# Antibody variants against a DUF4313 domain-containing protein

The target is a DUF4313 domain-containing protein from Eubacteriales. Its site is largely helical, with a short loop at one edge, and the binder is an antibody Fv.

Target sequence: MNQEEVVLCGSSAYTKKYYLNPDFQKIPQGIQDELKLMCVLYTEDVGGTLTLKFDEDGDLVFETAADEGDLLYDEIGSVLKMKQLQNTKQELLESLEMYYKVMHQLDA

Starting heavy and light chains: VH: EVQLVQSGAEVKKPGSSVKVSCKASGYTFTIFTMHWVRQAPGQGLEWIGEIIIEEDEINYNQKFKDRATLTVDKSTSTAYMELSSLRSEDTAVYYCARSFLLGDIWLGFDIWGQGTLVTVSS VL: DIQMTQSPSSVSASVGDRVTITCKASQGIDIALAWYQQKPGKSPKLLIYATKNLQSGVPSRFSDSGSGTDFTLTISSLQPEDFATYFCQQGRSYPYTFGGGTKVEIK

Predicted structure:
């Protein structure tokens, strides 16, 4: 397992719950709200789960998944909608990468 | 696609005011901080102030506090800087610039407007 | 206010040269320092933020180092497009002051 991988947030259509990693509670509330809205709307639209996490290079990656018994999950459509979301939120996502890289630097 | 587009050059007389606009596009206006910076001809850069848009918080460089007014129109994603009681030494290019504001972490100014020349002369 | 002192004020160098620019803060600013490039008639462009973080799209020949009060920007192999003025800026405390600039000229 990559020890430098850090979950930022995630949403599940199965549990109907959203998670924000508490290490990020200092980011402005408007950004926290936008992250929540983005994730929840995605999983309400396509189902399954969405997890945003920082990889070992500090890049923010989207991880989508579906339960094995979910025959309604459209894997191709979920990837297309994920890429559309990444494009439309590019500036937010890049700014969070900048924040994380500096936060990691300060915590070292 | 991310842009800050400023209003055009202005020629002003001493004692008057100028209001420079900065239209943002391609990003979520309210989750960034907008800054104003000026550069007199042949000189360095001077920070005028910021507006933290989500918090409606304005912080001025003390040098400008009595003459500068920073405002935003969230519905048009436009920031404004007004400078009153103009003097010849206020002749400068005025820039808007954004930053991603997060707690006690400062990330510099990643996008700048093209600049607005304000010339103050009789 | 925190004073940012840049040196040298100008440097003449050839393509391929290593160029080093220094920036000193009058008080400790931890890593809250950014470097900008400004070409004639253009707005500043962010190169490096919060010390050691290269902005997206900036060539890897740009790097910096330092913490506290003493900072350097290095261009490892000067290219013709690097002819510009470079500014540091501190973001530790208001007002967010800039250094006086360093003009890099090609011999």
């Amino acid at each position: 397992m990559n020890q430098e991988e850090v979950v930022l947030c995630g949403s599940s259509a199965y549990t109907k719950k959203y998670y924000l990693n508490p290490d990020f509670q200092k980011i402005p509330q408007g950004i926290q709200d936008e992250l929540k809205l983005m994730c929840v709307l995605y999983t309400e639209d396509v189902g399954g789960t969405l997890t945003l996490k920082f990889d070992e290079d500090g890049d923010l990656v989207f991880e989508t998944a579906a339960d094995e018994g979910d025959l309604l999950y459209d894997e191709i459509g979920s990837v297309l909608k994920m890429k559309q979301l990444q494009n439309t939120k590019q500036e937010l996502l890049e700014s969070l990468e900048m924040y994380y890289k500096v936060m990691h630097q300060l915590d070292a | 696609e991310v842009q800050l587009v400023q209003s055009g050059a202005e020629v002003k007389k001493p004692g008057s005011s100028v209001k420079v606009s900065c239209k943002a596009s391609g990003y979520t206006f309210t989750i960034f901080t907008m800054h104003w910076v000026r550069q007199a001809p042949g000189q360095g850069l001077e920070w005028i102030g910021e507006i933290i848009i989500e918090e409606d918080e304005i912080n001025y460089n003390q040098k400008f506090k009595d003459r500068a007014t920073l405002t935003v129109d969230k519905s048009t994603s436009t920031a404004y800087m007004e400078l009153s009681s103009l003097r010849s030494e206020d002749t400068a290019v005025y820039y808007c610039a954004r930053s991603f504001l997060l707690g006690d972490i400062w990330l510099g100014f990643d996008i700048w407007g093209q600049g607005t020349l304000v010339t103050v002369s009789s | 206010d925190i004073q940012m002192t840049q040196s040298p004020s100008s440097v003449s160098a050839s393509v391929g040269d290593r160029v080093t620019i220094t920036c000193k803060a009058s008080q400790g600013i931890d890593i809250a320092l950014a470097w900008y490039q400004q070409k004639p008639g253009k707005s500043p462009k962010l190169l490096i933020y919060a010390t050691k973080n290269l902005q997206s799209g900036v060539p890897s020949r740009f790097s910096d180092s330092g913490s506290g009060t003493d900072f350097t920007l290095t261009i490892s192999s000067l290219q013709p497009e690097d002819f510009a003025t470079y500014f540091c800026q501190q973001g530790r405390s208001y007002p967010y002051t800039f250094g006086g600039g360093t003009k890099v000229e090609i011999k």

Numbering runs sequentially along each chain. Antibody residues are marked heavy or light, and all others belong to the target. The site comprises the loop from Lys26 to Pro28, the adjoining helix through Glu34, and a helical stretch from Glu91 to Leu106. All structures and binding outcomes here are computed predictions, not measurements. Each design is built from, and compared with, the best one so far, called the working design.

## Heavy L102A

With heavy L102A, predicted binding improves on the starting antibody. The leucine, in CDR-H3, lies against Ile27, Pro28 and Tyr99, whereas alanine retains only Tyr99. Nearby heavy Asp104, however, now meets Lys26 and hydrogen-bonds to Tyr99, suggesting that a smaller side chain lets the loop settle more favourably. This becomes the working design.

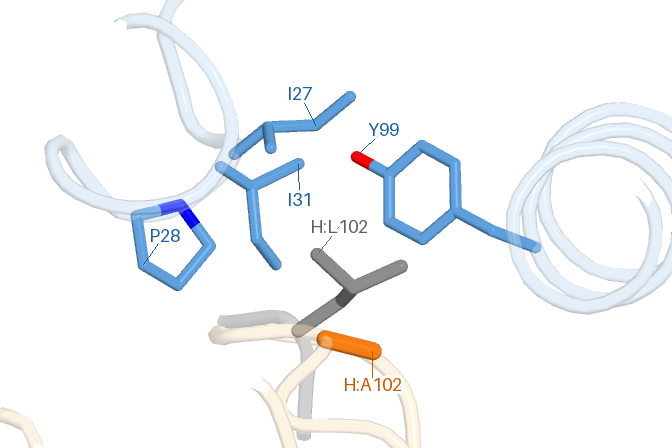
Heavy L102A beside Ile27, Pro28, Ile31 and Tyr99, with the old side chain gray, the new one orange and target residues blue. Each close-up shows one of several predicted models, with close polar atoms joined by dashes; the text goes by what most predictions agree on, which may be fewer bonds.

## Heavy F100L + light Y49R

The antibody with heavy F100L + light Y49R is predicted to fall far short of the working design. Heavy Phe100 in CDR-H3 normally covers Ile31, Leu92, Ser95 and Leu96, while the framework residue light Tyr49 rests on Met98 and Val102. The variant cannot be placed reliably. Either losing a ring or bringing charge to a nonpolar patch could be responsible.

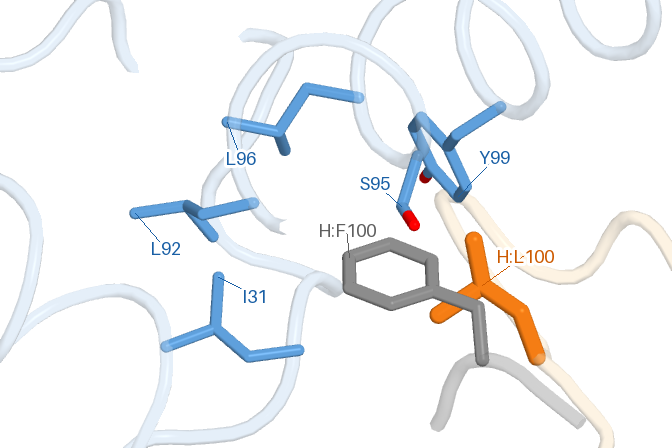
Heavy F100L, overlaid on the earlier pose, with Ile31, Leu92, Ser95, Leu96 and Tyr99.

## Heavy F32E + A102V

Heavy F32E + A102V sharply reduces predicted affinity. Beforehand, heavy Phe32 in CDR-H1 grazes Glu91 and Ser95, and heavy Ala102 touches Tyr99. Afterwards, no dependable binding mode emerges. Glutamate may repel Glu91, and valine may crowd CDR-H3, but their effects are not separated.

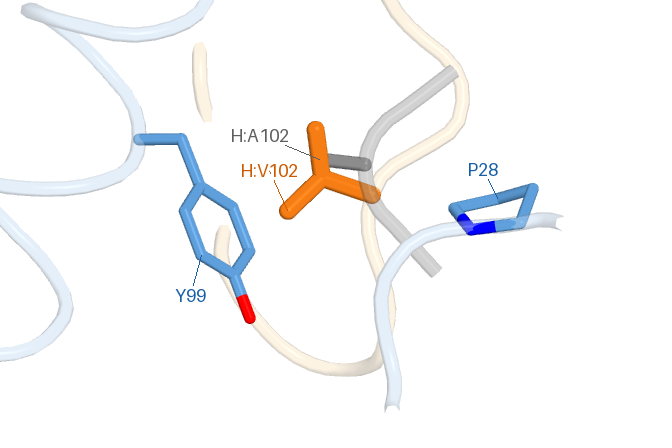
Heavy A102V, superimposed on the earlier pose, near Pro28 and Tyr99.

## Heavy F32L + G103Q

Consider heavy F32L + G103Q, which worsens modelled binding. Leucine gives up the phenylalanine's slight contact with Glu91 and Ser95, and glutamine in CDR-H3 brushes Lys26 where glycine brushed Pro28. Elsewhere, heavy Tyr27 loses Glu91, heavy Ile31 gains Gly30, and heavy Phe100 exchanges Leu96 for Tyr99. The interface appears to shift, though neither edit alone can be blamed.

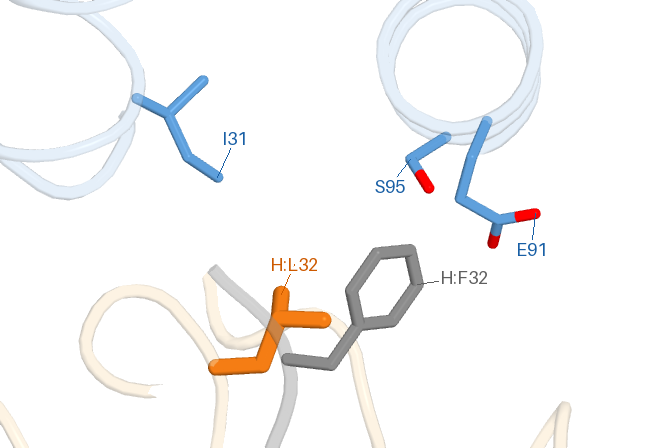
Heavy F32L with the target's Ile31, Glu91 and Ser95.

## Heavy A102Y

For heavy A102Y, computed affinity is steeply down. Alanine's compact contact with Tyr99 gives way to a complex too uncertain to interpret. Since alanine also outperforms leucine, space at this position is probably limited.

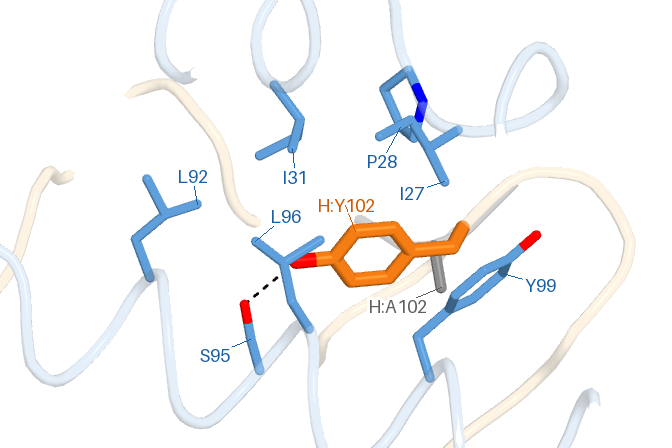
Heavy A102Y amid target residues including Ile27, Pro28, Ile31 and Tyr99.

## Heavy Y27F + L107F

Introducing heavy Y27F + L107F brings a large decline in predicted binding. In the working design, heavy Tyr27 of CDR-H1 leans on Glu91, and heavy Leu107 of CDR-H3 fits against Met98, Tyr99 and Val102. The variant has no trustworthy placement, so the cost could lie in the missing hydroxyl, the added bulk or both.

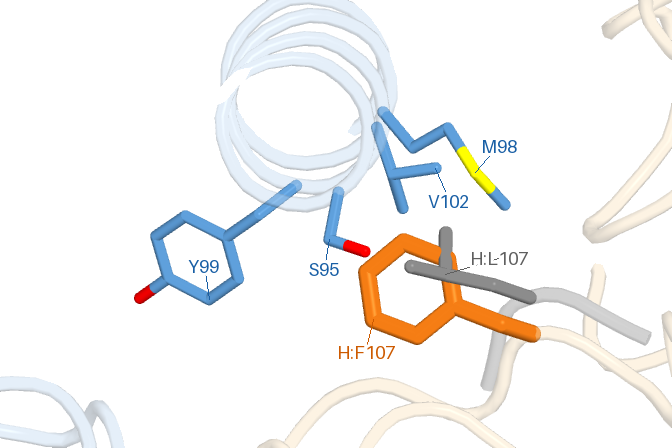
Heavy L107F alongside Ser95, Met98, Tyr99 and Val102.

## Light I31L + Y49F

With light I31L + Y49F, modelled binding deteriorates. Light Ile31 in CDR-L1 reaches Gln105 and Leu106, but leucine reaches only Gln105. Light Phe49 preserves the tyrosine's contacts with Met98 and Val102. The lost hydrophobic contact with Leu106 is the visible explanation, although a role for the tyrosine hydroxyl cannot be excluded.

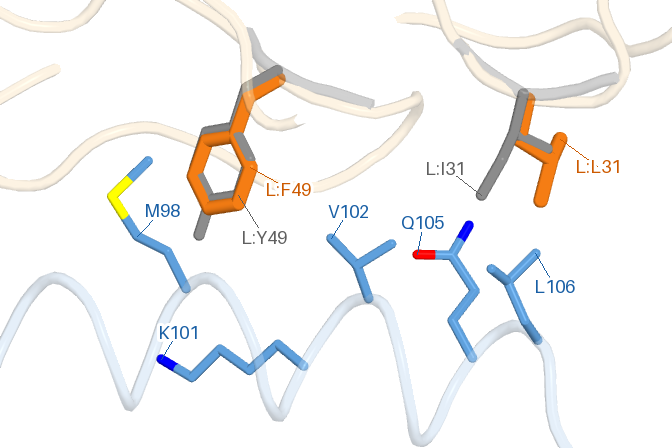
Light I31L + Y49F with Met98, Lys101, Val102, Gln105 and Leu106.

## Heavy G103I + light Y49G

The antibody carrying heavy G103I + light Y49G is expected to bind far less well than the working design. Heavy Gly103 originally skims Pro28, and light Tyr49 covers Met98 and Val102; the new contacts cannot be established. A branched residue may strain CDR-H3, while glycine removes the light chain's aromatic cover for that patch.

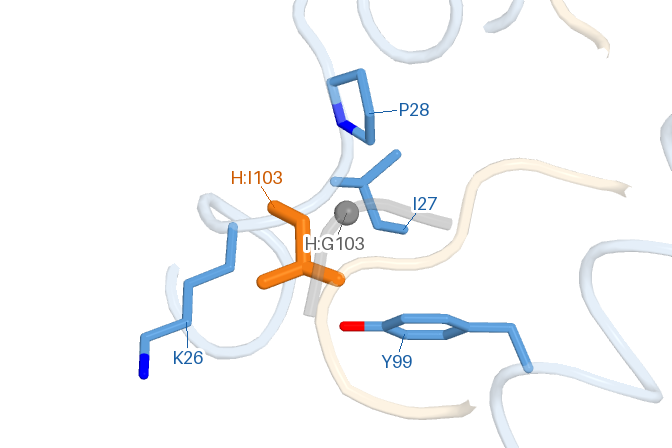
Heavy G103I, laid over the earlier pose, near Lys26, Ile27, Pro28 and Tyr99.

## Heavy A102V + D104P

Heavy A102V + D104P lowers predicted affinity. Valine keeps alanine's contact with Tyr99, but proline loses the aspartate's contact with Lys26 and its hydrogen bond to Tyr99. Heavy Phe100 gains contact with Tyr99, evidently without compensating. The lost polar interaction, a stiffer backbone and valine's bulk may each contribute.

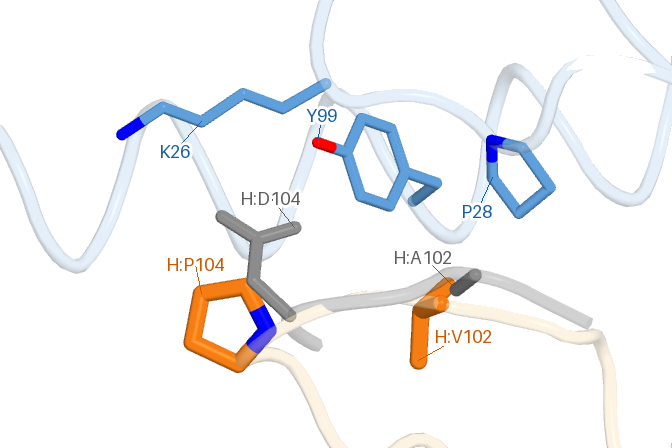
Heavy A102V + D104P beside Lys26, Pro28 and Tyr99.

## Heavy F32Y + L101S

Consider heavy F32Y + L101S, which improves modelled binding. Where phenylalanine makes only glancing contact, heavy Tyr32 sits against Ser95 and hydrogen-bonds to both that residue and the Glu91 backbone. In CDR-H3, serine replaces leucine's packing against Pro28 with a faint touch on Pro28 and Ile31. Heavy Phe100 gains Tyr99, while heavy Asp104 loses its hydrogen bond to it. The tyrosine hydroxyl offers a plausible explanation, but neither edit is tested alone. Both enter the working design.

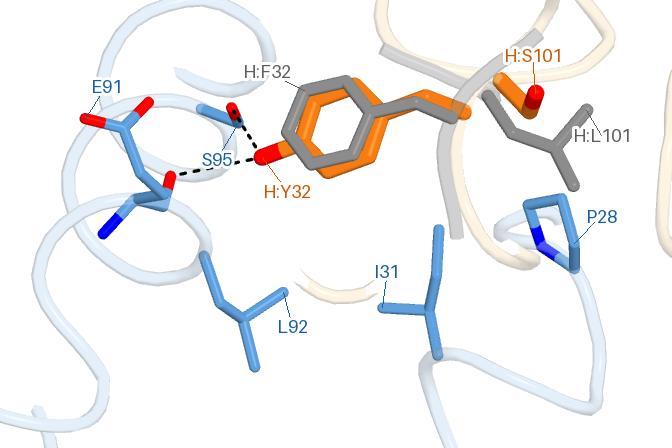
Heavy F32Y + L101S with Pro28, Ile31, Glu91, Leu92 and Ser95.

## Heavy D104Y

For heavy D104Y, computed affinity drops sharply. The aspartate now only grazes Lys26, yet the tyrosine variant finds no convincing position on the target. That slight contact does not explain so large a loss; aspartate may help to shape CDR-H3.

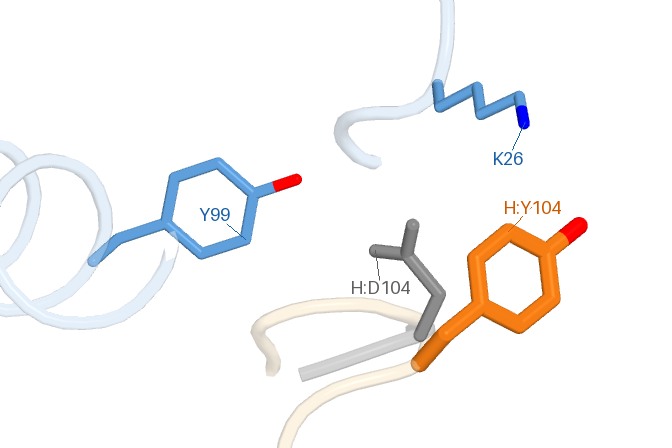
Heavy D104Y near Lys26 and Tyr99.

## Heavy R98K

Introducing heavy R98K produces a severe decline in predicted binding. Heavy Arg98, at the base of CDR-H3, forms a salt bridge with Glu91, whereas the lysine variant's arrangement is uncertain. Because the charge is conserved, arginine's reach or its broader hydrogen-bonding group probably matters.

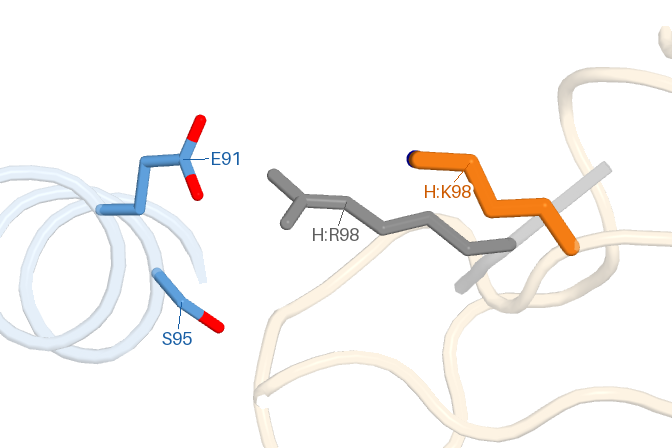
Heavy R98K beside Glu91 and Ser95.

## Heavy I31F

With heavy I31F, predicted binding improves greatly. The isoleucine in CDR-H1 contacts only the target's Ile31, while phenylalanine spans Gly30, Ile31, Glu34 and Leu92. The broad ring seems to fill space between the two helical segments. Heavy Thr28 loses its hydrogen bond to Glu34, but heavy Asp104 settles against Tyr99 and recovers its hydrogen bond there. The edit is carried forward.

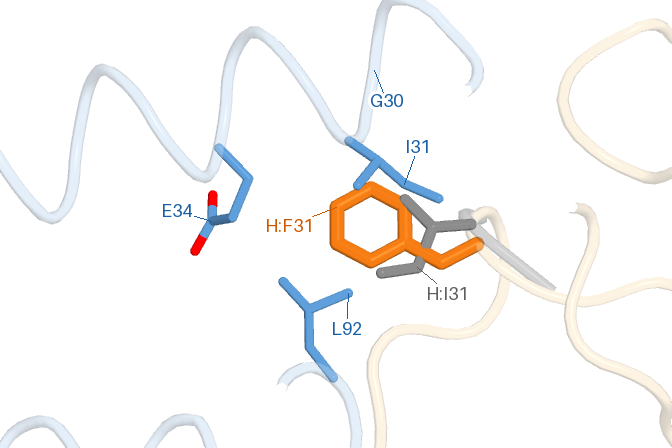
Heavy I31F with the target's Gly30, Ile31, Glu34 and Leu92.

## Heavy I105L + L107F

The antibody with heavy I105L + L107F is predicted to underperform the working design by a wide margin. Heavy Ile105 in CDR-H3 contacts Tyr99, Val102, Met103 and Leu106; leucine loses Leu106. Heavy Phe107 keeps its predecessor's partners, Met98, Tyr99 and Val102. However, heavy Phe100 parts from Leu92 and Leu96, and heavy Asp104 from Lys26, suggesting that the altered shapes unseat the rest of the loop.

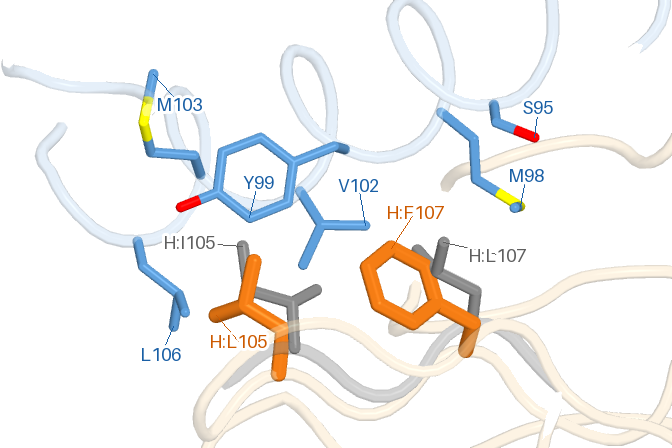
Heavy I105L + L107F along Ser95, Met98, Tyr99, Val102, Met103 and Leu106.

## Heavy F31I + D104L

Heavy F31I + D104L greatly reduces modelled affinity. The edits remove both the ring that bridges Gly30, Ile31, Glu34 and Leu92 and the aspartate that meets Lys26 and hydrogen-bonds to Tyr99. No reliable complex results. Earlier single edits at these positions suggest that both changes contribute.

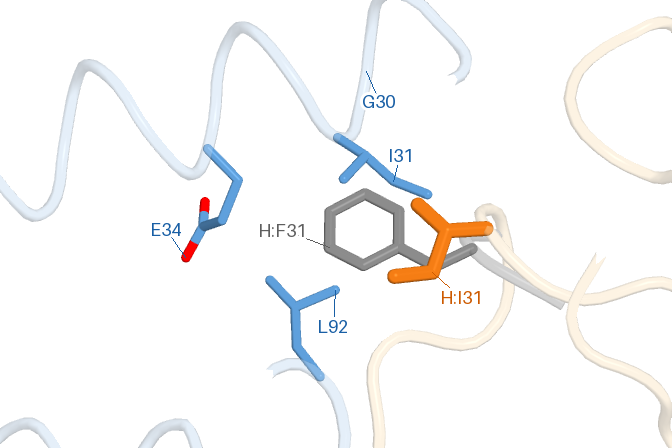
Heavy F31I, overlaid on the earlier pose, with the target's Gly30, Ile31, Glu34 and Leu92.

## Heavy I31F + F32Y + L101S + L102A

The best design overall combines these retained edits. It is predicted to bind far better than the starting antibody, and its interface is modelled with confidence.

Final sequences: VH: EVQLVQSGAEVKKPGSSVKVSCKASGYTFTFYTMHWVRQAPGQGLEWIGEIIIEEDEINYNQKFKDRATLTVDKSTSTAYMELSSLRSEDTAVYYCARSFSAGDIWLGFDIWGQGTLVTVSS VL: DIQMTQSPSSVSASVGDRVTITCKASQGIDIALAWYQQKPGKSPKLLIYATKNLQSGVPSRFSDSGSGTDFTLTISSLQPEDFATYFCQQGRSYPYTFGGGTKVEIK

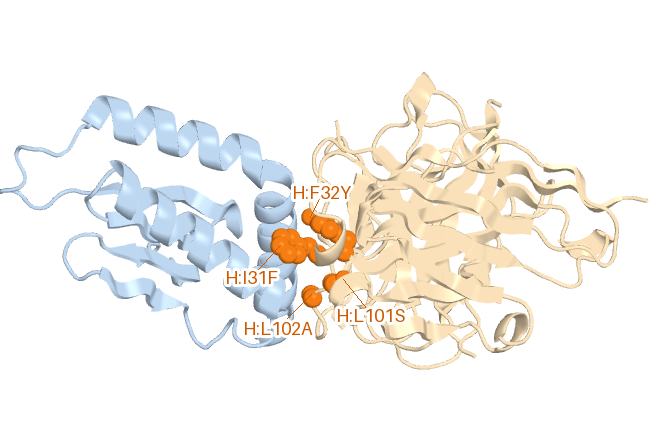
The final complex, with the target pale blue, the antibody pale orange and side chains differing from the start as orange spheres.

The predictions favour aromatic residues in CDR-H1: heavy Phe31 between the helical segments, and heavy Tyr32, tested only alongside heavy Ser101, hydrogen-bonding to Ser95 and the Glu91 backbone. In CDR-H3 they favour heavy Arg98 opposite Glu91, a small residue at heavy position 102, and heavy Asp104 beside Lys26 and Tyr99.

The nonpolar helical face is covered by heavy Phe100, Ile105 and Leu107 together with light Ile31 and Tyr49, while CDR-L2 hydrogen-bonds to Gln105. The predictions support keeping those packing residues and heavy Gly103, though the evidence comes only from paired edits. They disfavour bulk at heavy position 102, replacement of heavy Asp104, and even the seemingly conservative exchange of heavy Arg98 for lysine.